Designing a minibinder against a Bacillota iron chaperone

The target is an iron chaperone from Bacillota, possibly a single domain of it.

Target sequence: MMETLEEYVAIIPDAQQRTKFLMLCQWVSETFPELQLRFGWRQPMFTHHGTFILGLKQTKKYITVSPEVAAMKQFTARLDAIGYAHTDNTFRIGWQEIVDYELLQAIIQFNMEDKANCTTFWRAKPSKT

Starting binder: QSARLDWLPPAVRRAMVDIVRDELGVSNAEAIVDRFLEVMYGDDRRDPNDAFAALKREFPGLSDDDISDLSDYYYEAQARVRAQ

Predicted complex (target, then binder):
């Protein structure tokens, strides 16, 4: 259904929010040119050699950032310090909140390094008995 | 057969089931939630588009928007439990 960033941002009715989301995605691509953008679960996802690095989703109230649980655990103290609301799996940047690009860069770098040998889309799960 | 959700606090599962039942008006909210969690986070975790296709196939009464919204309902469930 959703196949391009242009199609995705077109669903955001507010022009300033549309520009903010697009600029964020462009910043990721420019800062990390080795990442590839694809669409999964009807939202933009940045990948590195087929493995998931970062997901971004627009909502009415905020941008949802999805970096996997391992990155969430690693960066909890910095997320608290900047004041971004978060759950176990995601954090949120309100449309009126400043984007902390240094934090985003650190999160993406962490995932690229931590997943350097990852061959699956998500971090691999251990076998269960 | 039940999904194996030992990695998930039971309160989060219950909150998500309640949200899905209320928002979608379905009688099988428990099955939908358990399968969503299994294919997106659990033992049958797969590529997100494969997970989407599986849910669409297994629950044909759900629209694409209904399936897409399941991730938001999961995040809302986590937030509700955290606020308690």
């Amino acid at each position: 259904m959703m196949e391009t960033l242009e199609e995705y941002v077109a669903i955001i009715p507010d022009a300033q929010q549309r520009t903010k989301f697009l600029m964020l995605c462009q910043w990721v691509s420019e800062t990390f040119p080795e990442l590839q953008l694809r669409f999964g679960w009807r939202q933009p996802m940045f990948t590195h050699h087929g493995t998931f690095i970062l997901g971004l989703k627009q909502t009415k109230k905020y941008i949802t950032v999805s970096p996997e649980v391992a990155a969430m655990k690693q960066f909890t103290a910095r997320l608290d310090a900047i004041g971004y609301a978060h759950t176990d799996n995601t954090f949120r940047i309100g449309w009126q909140e400043i984007v902390d690009y240094e934090l985003l860069q650190a999160i993406i770098q962490f995932n690229m390094e931590d997943k350097a040998n990852c061959t699956t889309f998500w971090r691999a799960k251990p076998s269960k008995t | 057969q039940s999904a194996r959700l030992d990695w998930l606090p039971p309160a989060v599962r219950r909150a998500m089931v309640d949200i899905v039942r209320d928002e979608l008006g379905v009688s099988n909210a428990e099955a939908i939630v358990d399968r969503f969690l299994e294919v997106m986070y659990g033992d049958d975790r797969r590529d997100p588009n494969d997970a989407f296709a599986a849910l669409k196939r297994e629950f044909p009464g759900l629209s694409d928007d209904d399936i897409s919204d399941l991730s938001d309902y999961y995040y809302e469930a986590q937030a509700r439990v955290r606020a308690q």

Every structure and binding outcome here is a model's prediction, not a measurement.

1. We begin with Y41P. In this variant, predicted recognition of the target is far poorer than in the starting design. The binder's Tyr41, in helix 2, only grazes the target's Asn89 and Lys125, and proline grazes Lys125 alone. Elsewhere, binder Arg45 leaves target Trp122, and binder Asp64 loses its backbone hydrogen bond to target Arg42. Proline may be distorting the helix and shifting its neighbors.

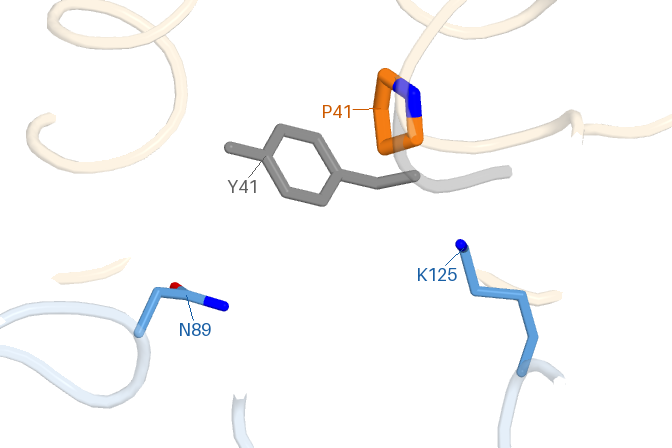
Y41P near target Asn89 and Lys125, with the old side chain gray, the new one orange and target residues blue. The close-ups each come from a single predicted structure, whose polar contacts are dashed; the text counts only contacts that most of the models share.

2. The R82T candidate is predicted to bind about as well as the starting design. In helix 4, the binder's Arg82 hydrogen-bonds to the target's His86, including its backbone. The shorter threonine finds no lasting partner, while binder Tyr74 gains a hydrogen bond to target Asn89. Arginine seems dispensable here, but we retain the starting design.

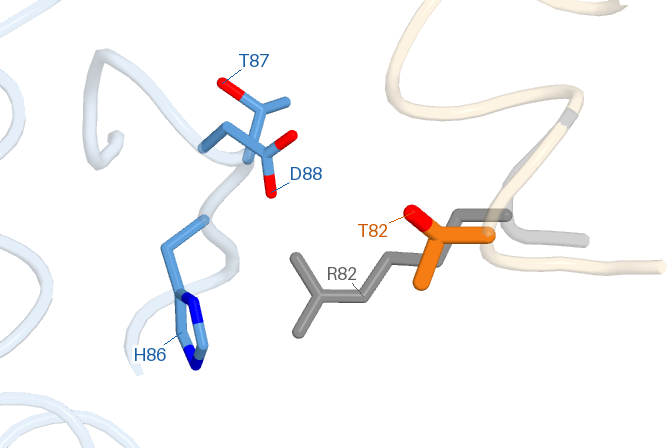
R82T with target His86, Thr87 and Asp88.

3. For P48I, the prediction flags a large affinity loss. The binder's Pro48, in helix 3, nestles against the target's Gly40, Met45, Phe121 and Trp122. With isoleucine, the model cannot place the binder reliably. Both residues are nonpolar, so the site probably needs proline's compact ring or its constrained backbone.

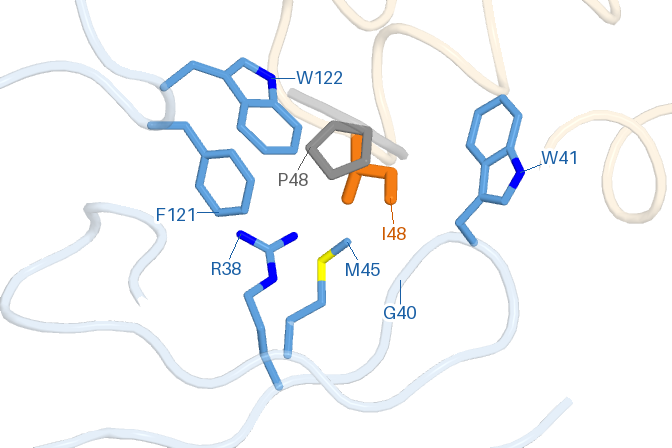
P48I with target Gly40, Met45, Phe121 and Trp122.

4. Applied to the starting design, D47N+Y74L is predicted to disfavor binding. The binder's loop residue Asp47 forms a salt bridge with target Arg38, whereas neutral asparagine rests against target Phe121. Leu74, like the tyrosine it replaces, just brushes target Asn89. Binder Trp7 gains contact with target Asp88 and Asn89, and binder Tyr75 trades target Thr90 for Arg92. The lost charge pair is a plausible cause, though we cannot separate the substitutions.

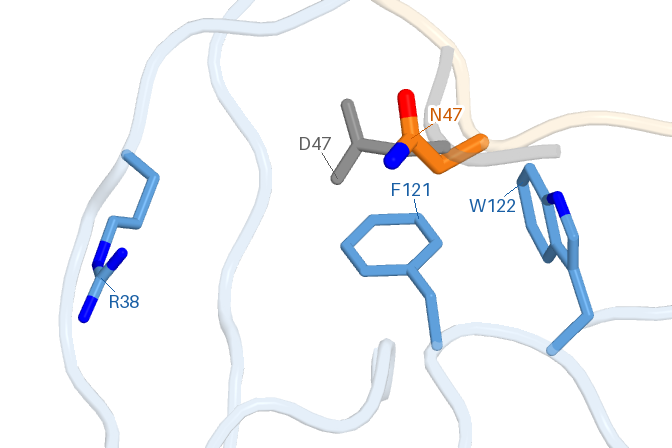
D47N with target Arg38, Phe121 and Trp122.

5. Were the binder to take on P48V, we would expect a large loss of binding. Valine is smaller than isoleucine, yet it too leaves no trustworthy model of the complex. Size alone therefore seems an unlikely explanation, and the target's patch around Phe121 and Trp122 appears to suit proline in particular.

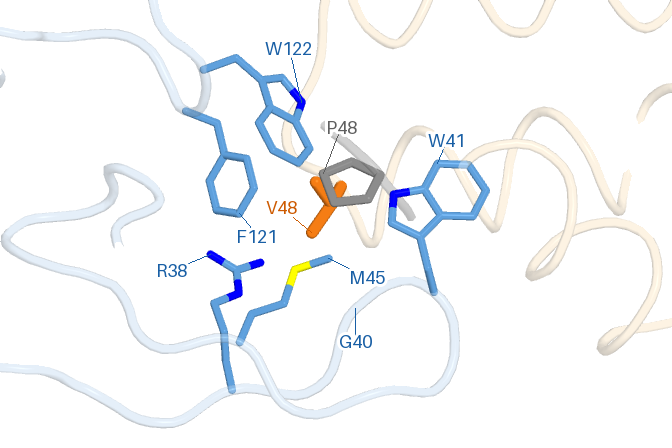
P48V with target Gly40, Met45, Phe121 and Trp122.

6. According to the model, M40Q+R46N sharply decreases binding. The binder's Met40, in helix 2, lies against target Trp41, and its loop residue Arg46 makes a backbone hydrogen bond to target Trp122. After the change, the binder's placement is too uncertain to read contacts. Polar glutamine may be a poor partner for the tryptophan ring, but either substitution could be responsible.

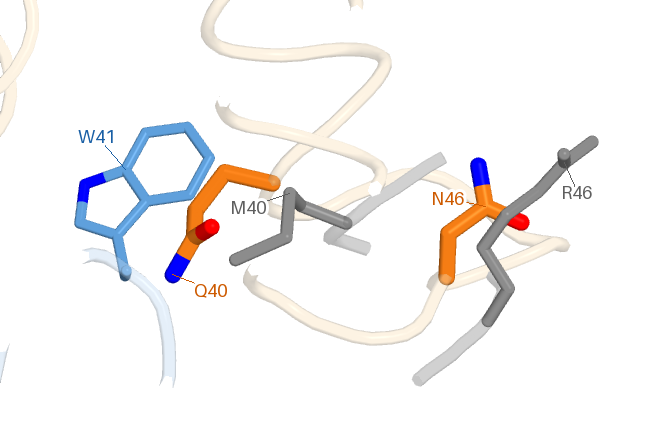
M40Q+R46N with target Trp41.

7. In the Q78R variant, predicted recognition is far poorer than in the starting design. From helix 4, the binder's Gln78 rests on target Thr87 and hydrogen-bonds to Thr87 and Asn89. Arginine yields no dependable binding arrangement. It is longer and charged, and its side chain cannot accept hydrogen bonds, so it may fit this target loop poorly.

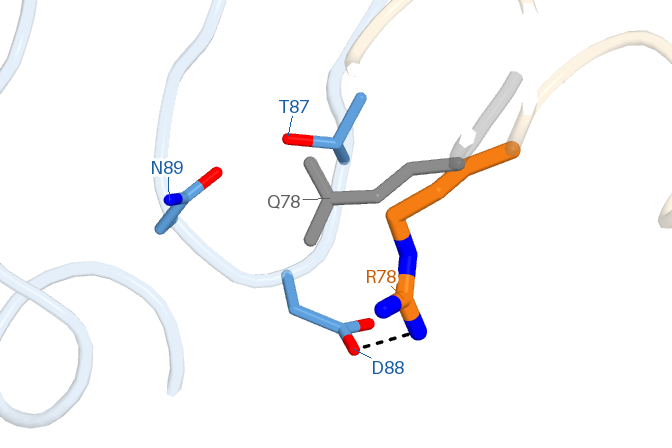
Q78R with target Thr87, Asp88 and Asn89.

8. The S68T+A79M candidate is predicted to be a better binder than the starting design. Both positions are in helix 4. Thr68 keeps serine's backbone hydrogen bond to target Trp41 and adds a hydrogen bond to target Arg42. Ala79 scarcely reaches target Thr87 and Arg92, while the longer methionine settles against Thr87. Binder Tyr75 now also leans on Thr87 and Arg92, and binder Tyr41 bonds to target Asn89, although binder Gln78 loses its hydrogen bond to Thr87. Fuller packing may explain the gain, and the pair carries forward as the best design so far.

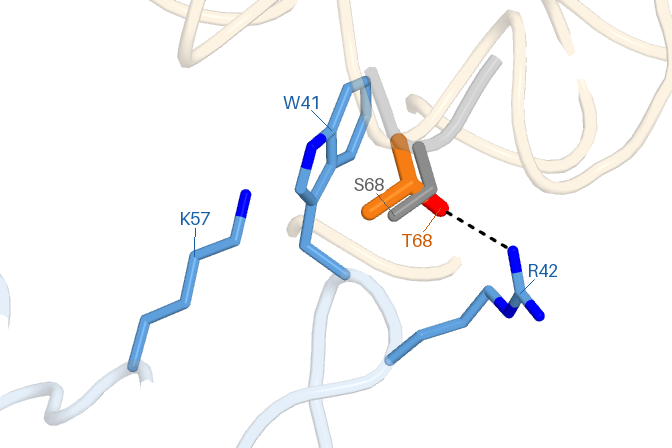
S68T with target Trp41, Arg42 and Lys57.

9. For F52M+Y75K, the model flags a large affinity loss against the best design so far. In helix 3, Met52 covers target Trp41 and Arg42, as phenylalanine does. In helix 4, Lys75 gives up tyrosine's contact with target Thr87 and Arg92 and touches Thr90. Binder Thr68 gains packing, but it and binder Asp64 lose hydrogen bonds to Arg42, and binder Gln78 loses its bond to the backbone of target Asp88. Lysine may be unwelcome near the target's positive Lys57 and Arg92, though losing the aromatic rings could also matter.

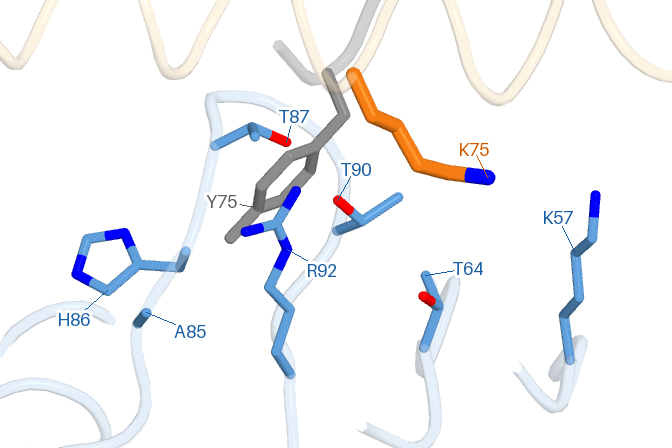
Y75K with target Lys57, Thr87, Thr90 and Arg92.

10. Applied to the best design so far, N49M+D72N+Q78L is predicted to disfavor binding strongly, and no reliable complex emerges. In helix 3, binder Asn49 hydrogen-bonds to the backbone of target Phe39 and Trp41. In helix 4, Asp72 pairs with target Lys57, and Gln78 bonds to target Asp88 and Asn89. Methionine and leucine cannot make those side-chain bonds, and asparagine lacks the charge. Any of these losses could contribute.

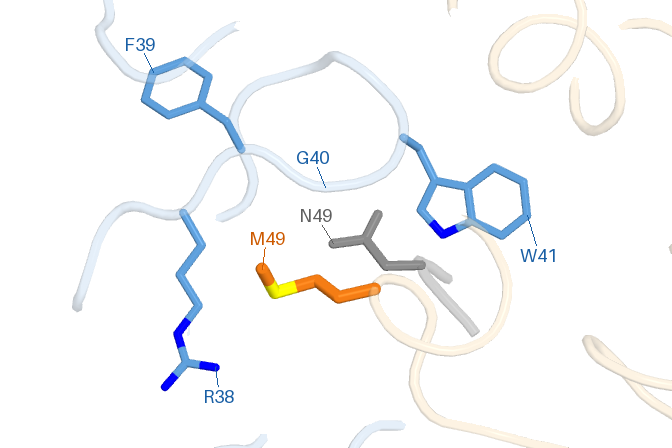
N49M with target Arg38, Phe39, Gly40 and Trp41.

11. Were the binder to take on F36H, the expected result would be improved binding. Histidine, in helix 2, lies against target Trp41 just as phenylalanine does, offering a smaller, more polar ring. Binder Thr68 swaps its hydrogen bond to target Arg42 for packing on Trp41 and Arg42, and binder Tyr41 loses its bond to target Asn89. These contacts do not clearly explain the gain. His36 joins the best design so far.

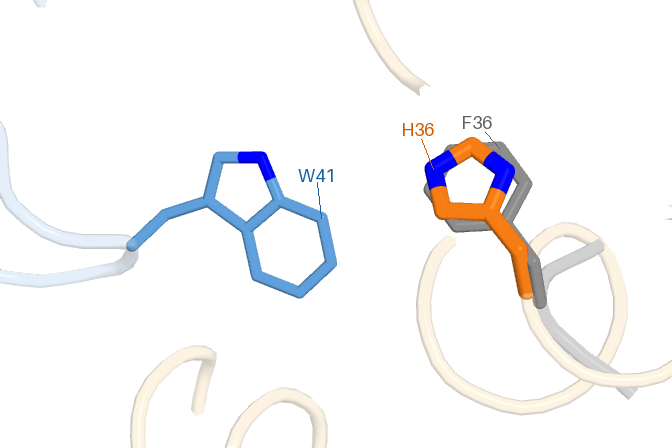
F36H with target Trp41.

12. According to the model, Y74F greatly decreases binding. Removing the hydroxyl takes this helix 4 residue from grazing target Asn89 to resting against it, and binder Trp7 gains contact with target Val69, Asp88 and Asn89. The contacts leave the loss unexplained, a reminder that more touching need not mean better predicted binding.

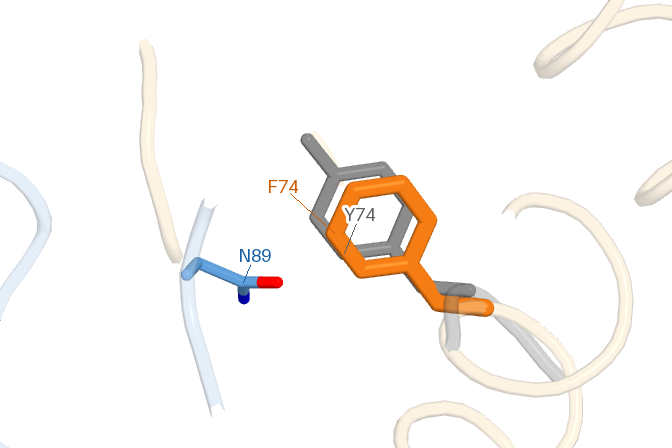
Y74F with target Asn89.

13. In the R45F variant, predicted recognition is far poorer than in the best design so far. The binder's loop residue Arg45 forms a salt bridge with target Glu68 and lies against Trp122. Phenylalanine loses the bridge and hardly meets Trp122. Backbone hydrogen bonds from binder Arg46 to Trp122 and from binder Thr68 to target Trp41 also disappear. Despite new polar contacts elsewhere, the loop seems to need arginine's charge and reach.

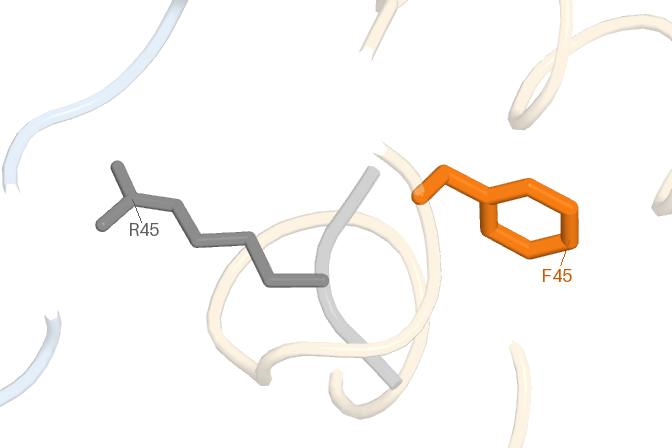
R45F, with the old binder laid onto the new pose and no target residue close enough to draw.

14. The D65K+T68I candidate is predicted to be a much worse binder than the best design so far. In helix 4, Asp65 forms a salt bridge with target Arg42, whereas lysine finds no stable partner. Ile68 keeps threonine's backbone hydrogen bonds and its contact with Arg42, but no longer packs against target Trp41. Binder Asp64 takes up a bridge to Arg42, apparently without compensating. Charge reversal is a likely culprit, though isoleucine may contribute.

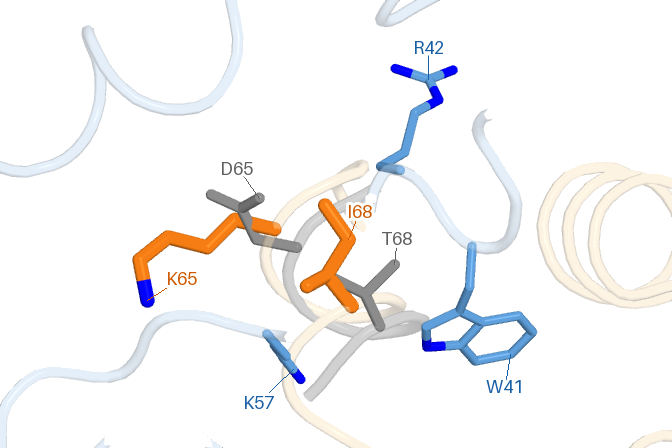
D65K+T68I with target Trp41, Arg42 and Lys57.

15. For R46I+Y75E+R82K, the prediction flags an affinity gain. In the loop, Ile46 preserves the backbone hydrogen bond to target Trp122. In helix 4, Glu75 exchanges tyrosine's contacts with target His86, Thr87 and Arg92 for a salt bridge to Lys57 and contact with Thr90. Lys82 keeps the bond to the backbone of His86, but drops arginine's contact with Thr87 and bridge to target Asp88. Binder Asp44 now pairs with target Lys125, and binder Ser71 bonds to Lys57 as Thr68 lets go of it. Better charge matching would fit both this result and the earlier loss with Lys75, though neither isolates that position. All three substitutions carry forward.

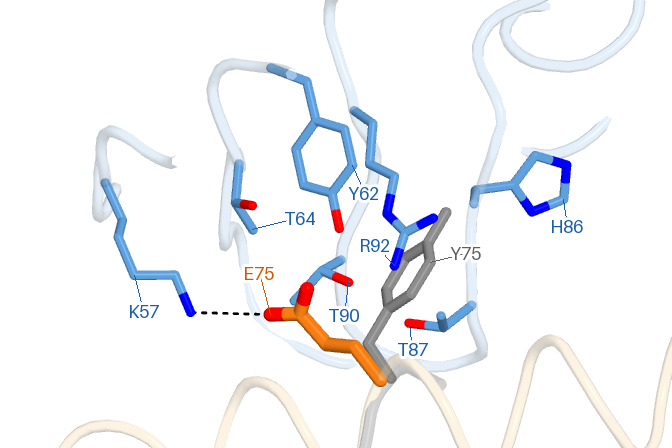
Y75E with target Lys57, His86, Thr87, Thr90 and Arg92.

16. Applied to the best design so far, I67L+Q78R is predicted to disfavor binding strongly. In helix 4, Leu67 replaces isoleucine's packing on target Trp41 with a backbone hydrogen bond, while binder Ala51 and Leu70 gain contact with that tryptophan. Arg78 stays against target Thr87 and forms a salt bridge with Asp88, but loses glutamine's hydrogen bonds to Asn89 and the Asp88 backbone. The bridge from binder Asp44 to target Lys125 also goes. Since Q78R alone fares badly in the starting design, it is the stronger suspect.

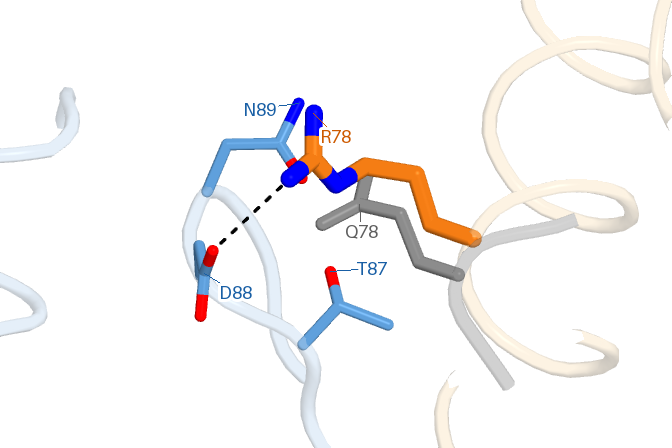
Q78R with target Thr87, Asp88 and Asn89.

The best design overall is candidate 15, carrying F36H+R46I+S68T+Y75E+A79M+R82K. Its modelled interface is confident, and its predicted binding is far better than that of the starting design.

Final binder: QSARLDWLPPAVRRAMVDIVRDELGVSNAEAIVDRHLEVMYGDDRIDPNDAFAALKREFPGLSDDDITDLSDYYEEAQMRVKAQ

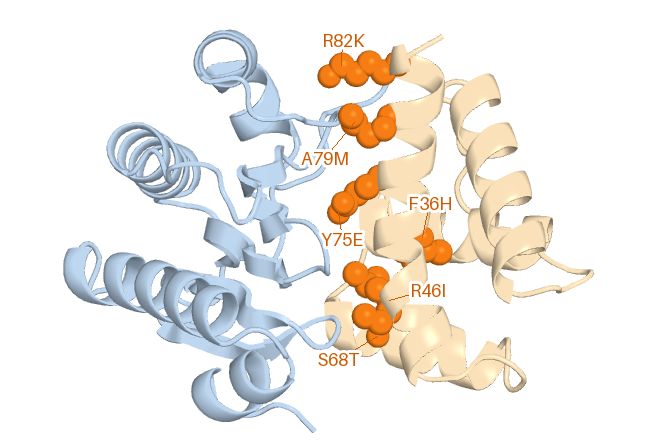
The final complex, with the target pale blue, the binder pale orange and side chains that differ from the start as orange spheres.

So what does this target want? The predictions favor enclosing its Trp41 with rings and nonpolar surfaces, supplied by binder His36, Met40, Phe52, Leu55, Ile67 and Thr68. They favor binder Pro48 against target Phe121 and Trp122, with binder Asn49 bonding to the nearby target backbone. Along the target's loop from His86 to Asn89, they favor the neutral amide of binder Gln78, alongside Met79, while position 82 appears more forgiving.

Around these contacts, the predictions favor complementary charges: binder Asp47 for target Arg38, Asp65 for Arg42, Asp72 and Glu75 for Lys57, and Asp43 and Asp44 for Lys128 and Lys125. Binder Arg45, in turn, meets target Glu68. On the binder, they argue against proline at 41, branched replacements for Pro48, phenylalanine at 45 or 74, and arginine at 78. More tentatively, since those substitutions come in combinations, they discourage lysine at 65 or 75, facing the target's own positive charges.